Editing an antibody Fv against a DUF4333 protein

The target was a DUF4333 domain-containing protein from the cyanobacterium Acaryochloris marina.

Target sequence: MEADIASYFLADTGIEVKFVACPEDVEYKDDNGFSCDLETVDGKKIKISAVVDADADQVSWEVKTGLLSSIKLEQIIKEEFNSSESISVKPDCGSTDIIAYQGDLIKCTVLNSENQKGIVQLVVTDNHGGVRLQDLSSVKWQT

The modelled site on the target included an acidic stretch of strands and loops (D30, D31, D53, E62), a hydrophobic patch (Y8, F9, W61, L67) bordered by D12, and a helix bearing I71, K72, Q75, I76, K78 and E79.

Starting Fv: VH: EVQLLESGGGLVQPGGSLRLSCAASGFNLRYYAMAWVRQAPGKGLEWVSLLRANRREKYYADSVKGRFTISRDNSKNTLFLQMNRLRVEDTAVYFCVRVKDLVLHYMDLWGRGTLVTVSS VL: DIQMTQSPSTLSASVGDRVTMTCRASQTLYGDLAWYQQKPGKAPKLLIYQADVLQSGIPSRFSGSGSGTEFTLTISSLQPDDVATYYCQQYKELYTFGLGTKVEIK

A model of the two together, with the target as the first chain:
């Protein structure tokens, strides 16, 4: 159970898992719901929402909060630069998905059409993937 | 080999029932959200139902709510669609679909489809 | 409910031509858009997800672009194997498909 969750989480998100800890005394009654704790190698924590599947002698699970797609964040940055600054950028928020909660700061790099690098900061506004970008006109481009 | 194979389609009268099956191979169904998408003859694609990976959350298009039930048996690696009170407008090829990614939920793997014909 | 409008409904081009088709959403998608290819009598196949990310195994002549409510699928050099109907699909709020663009060779 824990090993399977860790393997699929890594494969899907790219995030290295230190461990997954589920309750030891889970009653194998169909549709019984419980939470597991996942900790990453860099110390980030996320809840796994799990449900017993008694017919398969297995557990089904998902992540409901705290997981953001790096490629979705990149698309948001690209759209905001186009709409507010009328420039095209190539954003890079990393090669993995991101664990973040309301109030957390996320930094991504951007390249403009002249291959100059800038940094964009986003603030997580809720636990369901909402973000707010900094004022993009204030981004400083390397020379 | 990763694939989805639908079965259970056929001819049925209006008001009748059918149960579609979708056998998954090459991957474990219990880790994925799954969906049904249909295509009426000569028409476009229409989403029908979604079953979340934890099996607690089921979603249906308005056109099928109360008549269709999505479910799965993880021990058989099989997804189901129970279709009741069928109407002529339910005539379509029904595709079983795997939903990829814990966050983005796009449809990355499609079955071959099974034809359901509702006519008197 | 998010509505998806695709254009053109049918597109004819010669082998080697650059082909472009569009998809418009009734609200901002924040990039939650996919493109599918469906050949006659076959199941759809995913080409592009998140507006512009090419699915593994899809030829590089396919590309996606766009943002907000307007999105484009481009085939840089049309091949005979690309004769199909192409569907856009939003996945921001459940799922809605466009009506499709049928691509034909002249």
């Amino acid at each position: 159970m824990e090993a399977d969750i860790a393997s699929y989480f890594l494969a899907d998100t790219g995030i290295e898992v230190k461990f997954v800890a589920c309750p030891e005394d889970v009653e194998y009654k169909d549709d019984n719901g419980f939470s597991c704790d996942l900790e990453t190698v860099d110390g980030k924590k996320i809840k796994i929402s799990a449900v017993v599947d008694a017919d398969a002698d297995q557990v089904s699970w998902e992540v409901k909060t705290g997981l953001l797609s790096s490629i979705k964040l990149e698309q948001i940055i690209k759209e905001e630069f186009n709409s507010s600054e009328s420039i095209s950028v190539k954003p890079d928020c990393g090669s993995t998905d991101i664990i973040a909660y309301q109030g957390d700061l996320i930094k991504c790099t951007v390249l403009n059409s002249e291959n100059q690098k800038g940094i964009v900061q986003l603030v997580v506004t809720d636990n369901h993937g909402g973000v707010r970008l900094q004022d993009l006109s204030s981004v400083k481009w390397q020379t | 080999e990763v694939q989805l194979l639908e079965s259970g389609g056929g001819l049925v009268q209006p008001g009748g029932s059918l149960r579609l099956s979708c056998a998954a191979s090459g991957f474990n169904l219990r880790y994925y959200a799954m969906a049904w998408v249909r295509q009426a003859p000569g028409k476009g694609l229409e989403w029908v139902s979604l079953l979340r990976a934890n099996r607690r959350e089921k979603y249906y298009a308005d056109s099928v709510k109360g008549r269709f039930t999505i479910s799965r048996d993880n021990s058989k690696n099989t997804l189901f669609l129970q279709m009741n009170r069928l109407r002529v407008e339910d005539t379509a090829v029904y595709f079983c679909v795997r939903v990829k990614d814990l966050v983005l939920h796009y449809m990355d793997l499609w079955g071959r489809g099974t034809l359901v014909t509702v006519s008197s | 409910d998010i509505q998806m409008t695709q254009s053109p409904s049918t597109l004819s081009a010669s082998v080697g031509d650059r082909v472009t088709m569009t998809c418009r959403a009734s609200q901002t998608l924040y990039g939650d858009l996919a493109w599918y290819q469906q050949k006659p009598g076959k199941a759809p196949k995913l080409l592009i997800y998140q507006a512009d990310v090419l699915q593994s195994g899809i030829p590089s002549r396919f590309s996606g672009s766009g943002s907000g409510t307007e999105f484009t699928l481009t085939i840089s050099s049309l091949q005979p194997d690309d004769v199909a109907t192409y569907y856009c699909q939003q996945y921001k709020e459940l799922y809605t498909f466009g009506l499709g663009t049928k691509v034909e060779i002249k």

The heavy chain covered the acidic stretch and the patch, while the light chain lay along that helix. Residues are numbered sequentially along each chain, not by an antibody scheme. Every structure, and every verdict on whether an edit strengthened, weakened or maintained binding, came from computation rather than measurement.

1. Heavy-chain L102I+V103Y was expected to hurt badly relative to the starting Fv, the initial working design. In CDR-H3, L102 had nestled against target F9, D12, W61 and L67, and V103 against target L67 and S69. The mutant could not be placed reliably on the target, perhaps because a differently branched side chain and a bulky ring fitted this surface poorly.

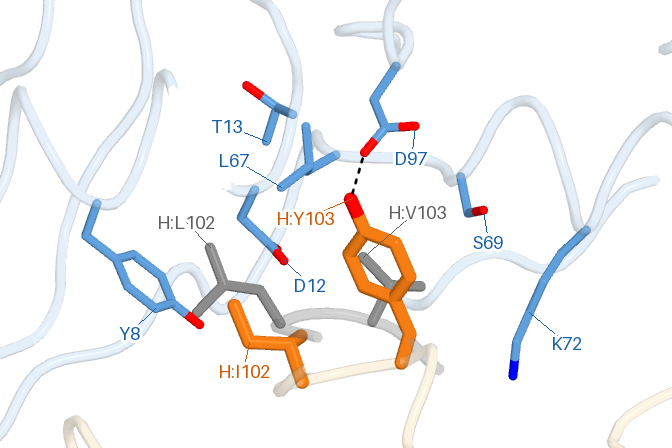
Heavy-chain L102I+V103Y is shown near target D12, L67 and S69, with old side chains gray, new ones orange and target residues blue. Throughout, dashed lines are the polar contacts of just the one model drawn; the text follows the consensus of the predictions, so the two can differ.

2. For heavy-chain R55W+E57D with light-chain D32F, the predicted effect was strongly negative. Heavy-chain R55 had formed salt bridges with target D30, D31 and D53, heavy-chain E57 with target K64, and light-chain D32 with target K72. No dependable complex emerged. Uncharged rings cannot form salt bridges, which offered a plausible explanation.

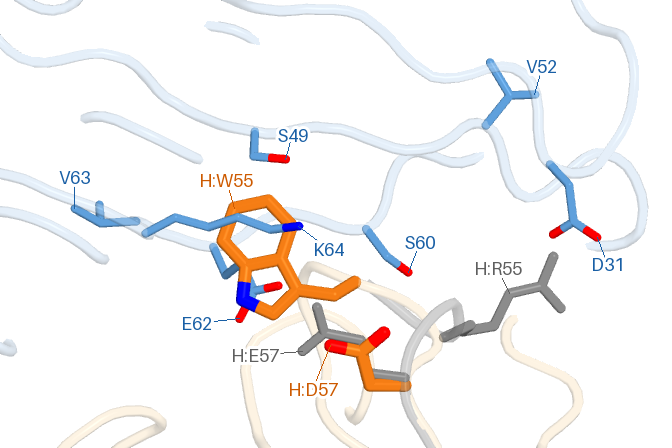
Heavy-chain R55W+E57D is overlaid on the working design's pose near target D31, E62 and K64.

3. Heavy-chain D101K with light-chain G31Y+Q50N was expected to hurt greatly. Heavy-chain D101 had sat near the like charges of target D12 and D97, so lysine looked complementary. However, the light-chain edits added bulk near target Q75 and E79 and shortened a side chain resting on target I71 and K72. With the mutant's placement uncertain, these effects could not be separated.

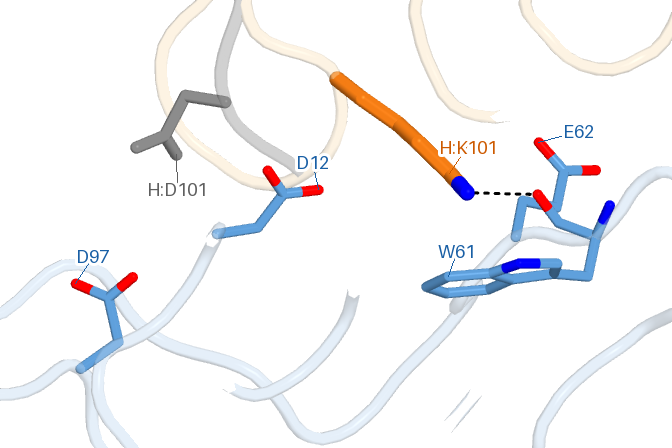
Heavy-chain D101K appears with target D12, W61, E62 and D97.

4. Heavy-chain Y31F+R52N+L102V had a large negative predicted effect. Y31 had leaned on target Y8 and W61, R52 had paired with target E62, and L102 had reached into the hydrophobic patch. Losing the charge or shortening the leucine could have been responsible, but there was no trustworthy pose to inspect.

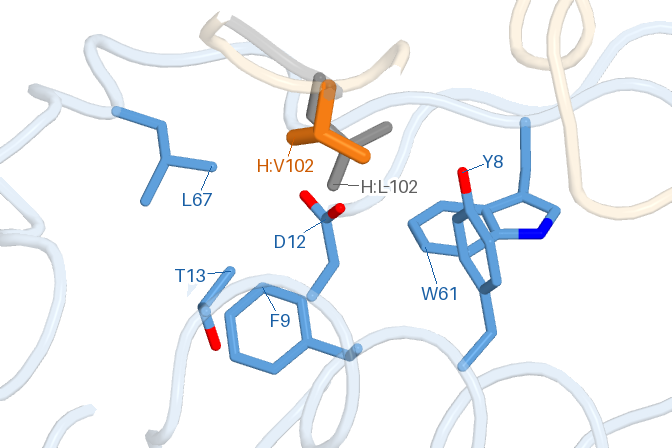
Heavy-chain L102V is drawn among target Y8, F9, W61 and L67.

5. Pairing heavy-chain R55N with light-chain Q50N was expected to hurt severely. The binding arrangement became uncertain. On the heavy chain, asparagine could not replace arginine's charge beside the target's aspartates; on the light chain, it kept glutamine's amide but may have fallen short of target I71 and K72.

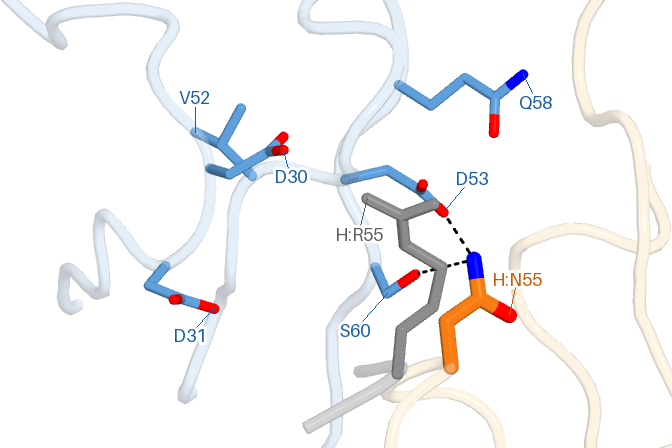
Heavy-chain R55N is shown beside target D30, D31 and D53.

6. The predicted effect of heavy-chain D101Y+L102Y with light-chain Y30R was sharply negative. Light-chain Y30 had only grazed the target helix, whereas heavy-chain L102 had been well seated in the patch. Adjacent tyrosines may have crowded CDR-H3, although no convincing complex was available to confirm this.

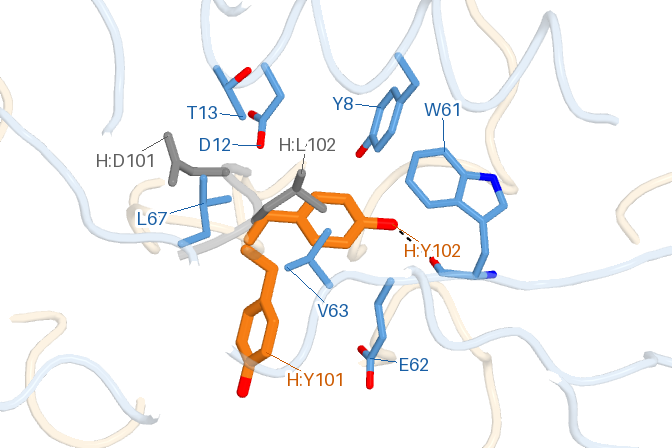
Heavy-chain D101Y+L102Y appears near target Y8, D12, W61 and L67.

7. Heavy-chain Y31S with light-chain D52E was expected to help, and this mutant became the working design. The longer glutamate kept the salt bridge to target K78 and added a hydrogen bond to target Q75. Serine gave up most of tyrosine's contact with target Y8 and W61, and heavy-chain N54 lost its hydrogen bond to target E62. Glutamate's reach may have outweighed these losses, but neither edit was tested alone.

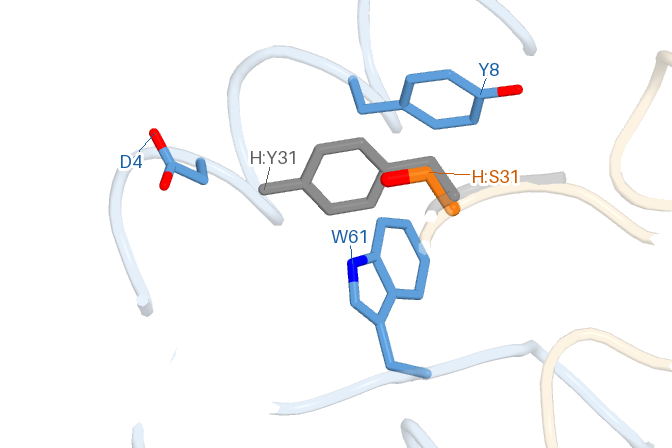
Heavy-chain Y31S is shown with target D4, Y8 and W61.

8. Heavy-chain R30W+A53L with light-chain G31F was expected to hurt substantially. Heavy-chain R30 had made a salt bridge to target D4, which tryptophan could not preserve. The small alanine and glycine had lain just at the target surface, so their replacements may have lacked room. The mutant's position remained unresolved.

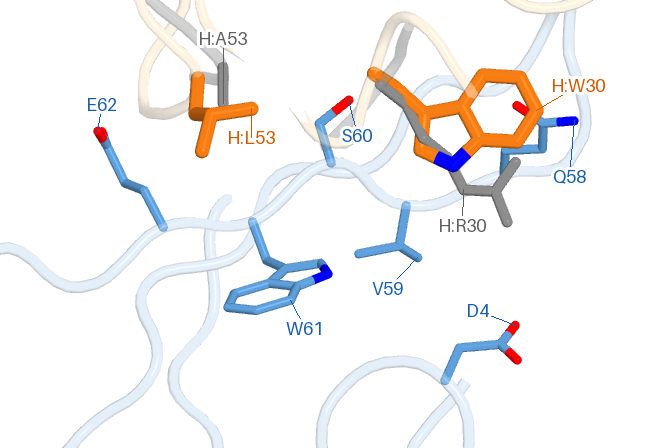
Heavy-chain R30W+A53L is superimposed on the working design's pose beside target D4, Q58, S60 and W61.

9. For heavy-chain S31Y with light-chain Q50I+V53W, the predicted effect was heavily negative. No reliable structure resulted. The tyrosine had been accommodated in the starting Fv, so suspicion fell more on the light chain, where Q50 and V53 had both rested against target I71 and branching or bulk could have spoiled the fit.

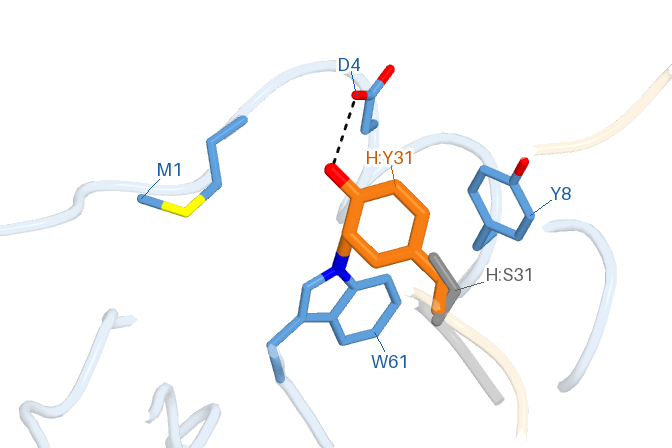
Heavy-chain S31Y is drawn near target M1, D4, Y8 and W61.

10. Heavy-chain R56E with light-chain Q50L was expected to hurt by a wide margin. The arginine had skimmed target D31, G33 and V51, where a new negative charge might have been repelled. Leucine also removed a polar amide beside target K72. Both explanations stayed tentative without a credible pose.

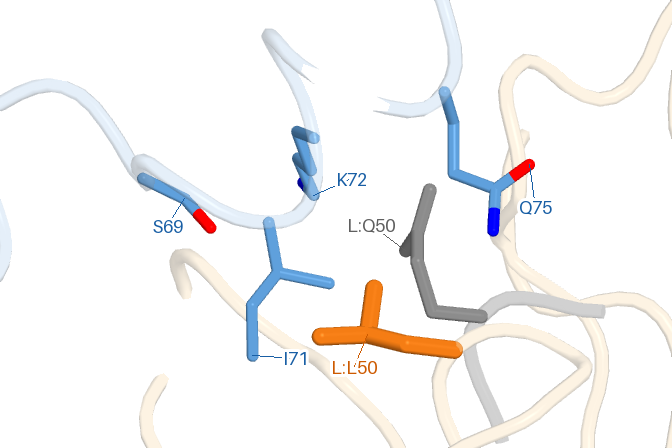
Light-chain Q50L appears beside target S69, I71, K72 and Q75.

11. Light-chain L29M+Y30H had a strongly positive predicted effect, and both edits were carried forward. Tyrosine had rested on target I76; histidine lay against target K72, I76 and E79, with backbone and side-chain hydrogen bonds to E79. Methionine merely brushed that glutamate. Elsewhere, heavy-chain N54 regained its bond to target E62, heavy-chain R56 and L104 settled against target V51 and I71 respectively, and light-chain V53 eased off I71. The compact polar ring probably suited the helix better, though methionine may have helped position the loop.

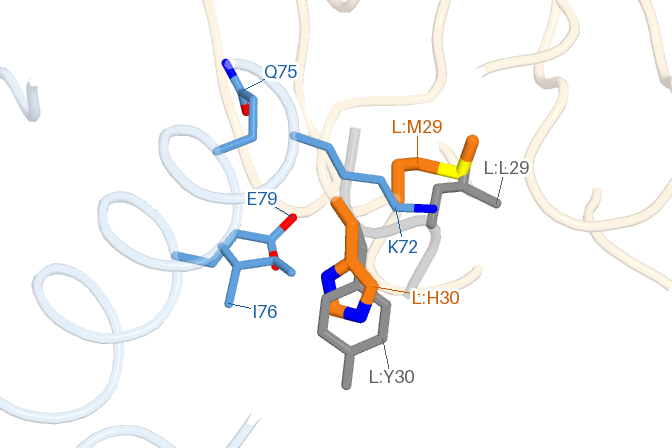
Light-chain L29M+Y30H is shown against target K72, Q75, I76 and E79.

12. Heavy-chain R55E with light-chain H30W+G31N was expected to hurt markedly. The mutant had no well-defined placement. Glutamate would have faced the target aspartates that arginine had paired with, making repulsion likely, and tryptophan may have been too large for histidine's place beside target E79.

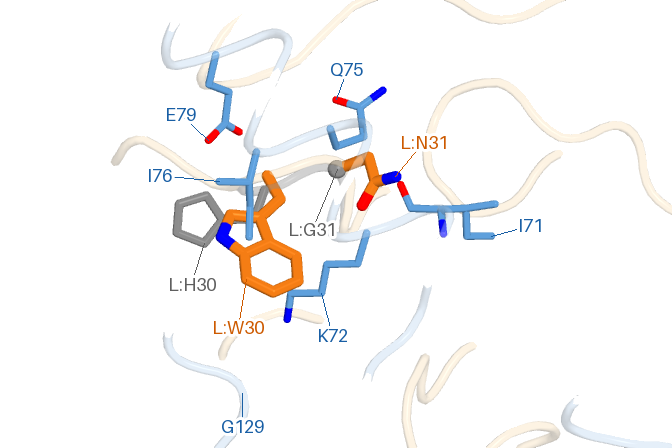
Light-chain H30W+G31N is laid over the working design's pose near target K72, Q75, I76 and E79.

13. The predicted effect of heavy-chain Y32F+D101N with light-chain T28I was positive, making this the working design. Phenylalanine kept the contact with target Y8, as isoleucine did with target E79. Asparagine settled against target D12, where aspartate had brought its charge close to target D12 and D97. Relief of repulsion was the likeliest contribution, although it was not isolated.

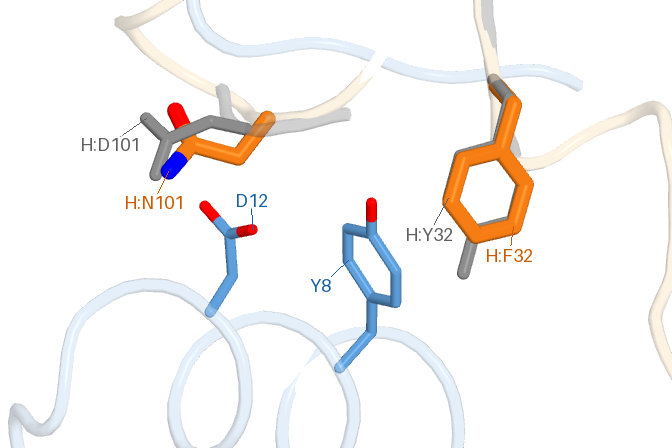
Heavy-chain Y32F+D101N is drawn with target Y8 and D12.

14. Heavy-chain N101S with light-chain H30Y+E52D was expected to hurt a great deal. Serine scarcely reached target D12. Tyrosine still met target I76 but lost histidine's contact with target K72 and its bonds to target E79, while aspartate kept the salt bridge to target K78. Light-chain I28 and S67 also slipped off target E79 and K78. This supported a role for histidine without proving it.

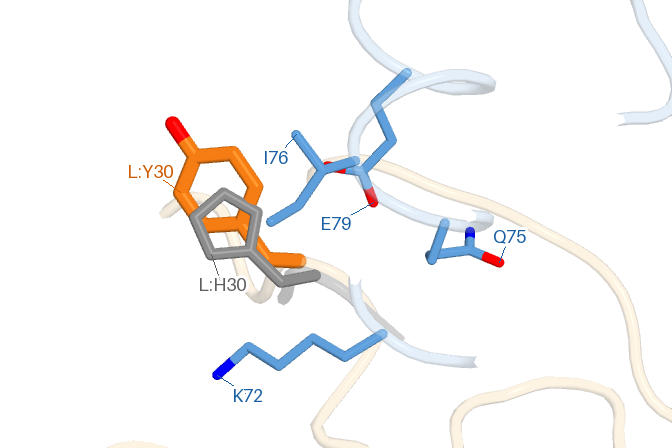
Light-chain H30Y appears with target K72, Q75, I76 and E79.

15. Combining heavy-chain K100D with light-chain V53A gave a large negative predicted effect. The old residues had made only glancing contact with target D12 and I71 respectively, so contacts did little to explain why the pose became unreliable. Repulsion from target D12 or an altered loop shape was possible.

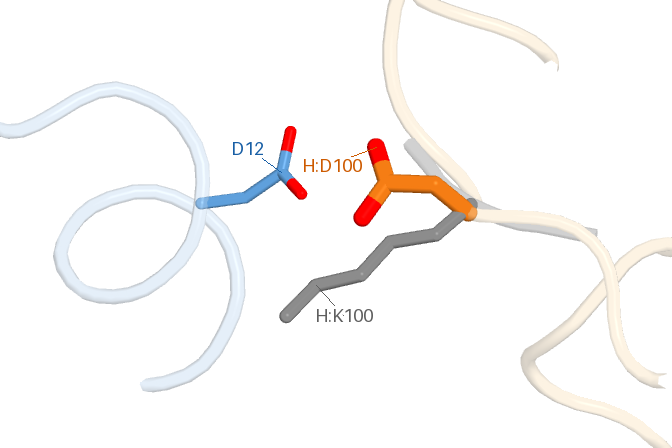
Heavy-chain K100D is overlaid on the working design's pose next to target D12.

16. Heavy-chain S31T with light-chain D32M was expected to hurt. Threonine, like serine, hardly met the target. Methionine still lay against target K72 but lost the salt bridge, and light-chain Q50 lost its packing on that lysine. Nonpolar contact was apparently a poor substitute for the charge pair.

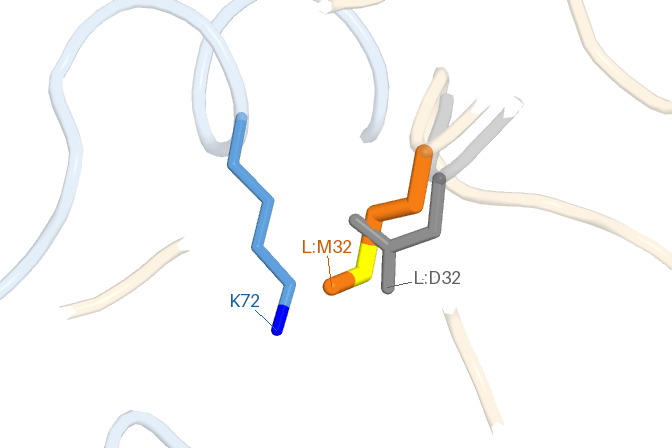
Light-chain D32M is shown beside target K72.

The best design overall was mutant 13, carrying heavy-chain Y31S+Y32F+D101N and light-chain T28I+L29M+Y30H+D52E. Its interface was modelled with confidence, and the predicted effect relative to the start was strongly positive.

Final Fv: VH: EVQLLESGGGLVQPGGSLRLSCAASGFNLRSFAMAWVRQAPGKGLEWVSLLRANRREKYYADSVKGRFTISRDNSKNTLFLQMNRLRVEDTAVYFCVRVKNLVLHYMDLWGRGTLVTVSS VL: DIQMTQSPSTLSASVGDRVTMTCRASQIMHGDLAWYQQKPGKAPKLLIYQAEVLQSGIPSRFSGSGSGTEFTLTISSLQPDDVATYYCQQYKELYTFGLGTKVEIK

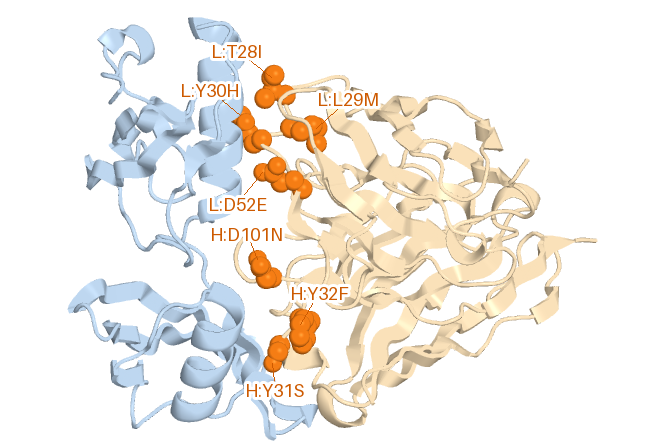
The whole final complex is shown with the target pale blue, the binder pale orange and side chains that differ from the start as orange spheres.

On the heavy chain, the predictions favored leucine at 102 in the target's hydrophobic patch, supported by V103 and L104, and an aromatic ring at 32 against target Y8. They favored arginines at 30, 52 and 55, facing target D4, E62 and the D30/D53 pair respectively, and neutral asparagine at 101 beside target D12. On the light chain, they favored histidine at 30 bonding to target E79, glutamine at 50 against target I71 and K72, and acidic residues at 32 and 52 for target K72 and K78.

The predictions disfavored every mutant that replaced heavy-chain R55 or L102, replaced light-chain Q50, enlarged light-chain G31, or added negative charge near the target's acids. Because edits always came in groups, these were patterns rather than verdicts on single residues. Overall, the predictions favored matching the target's local charges and filling its surface with modestly sized side chains over adding large aromatic rings.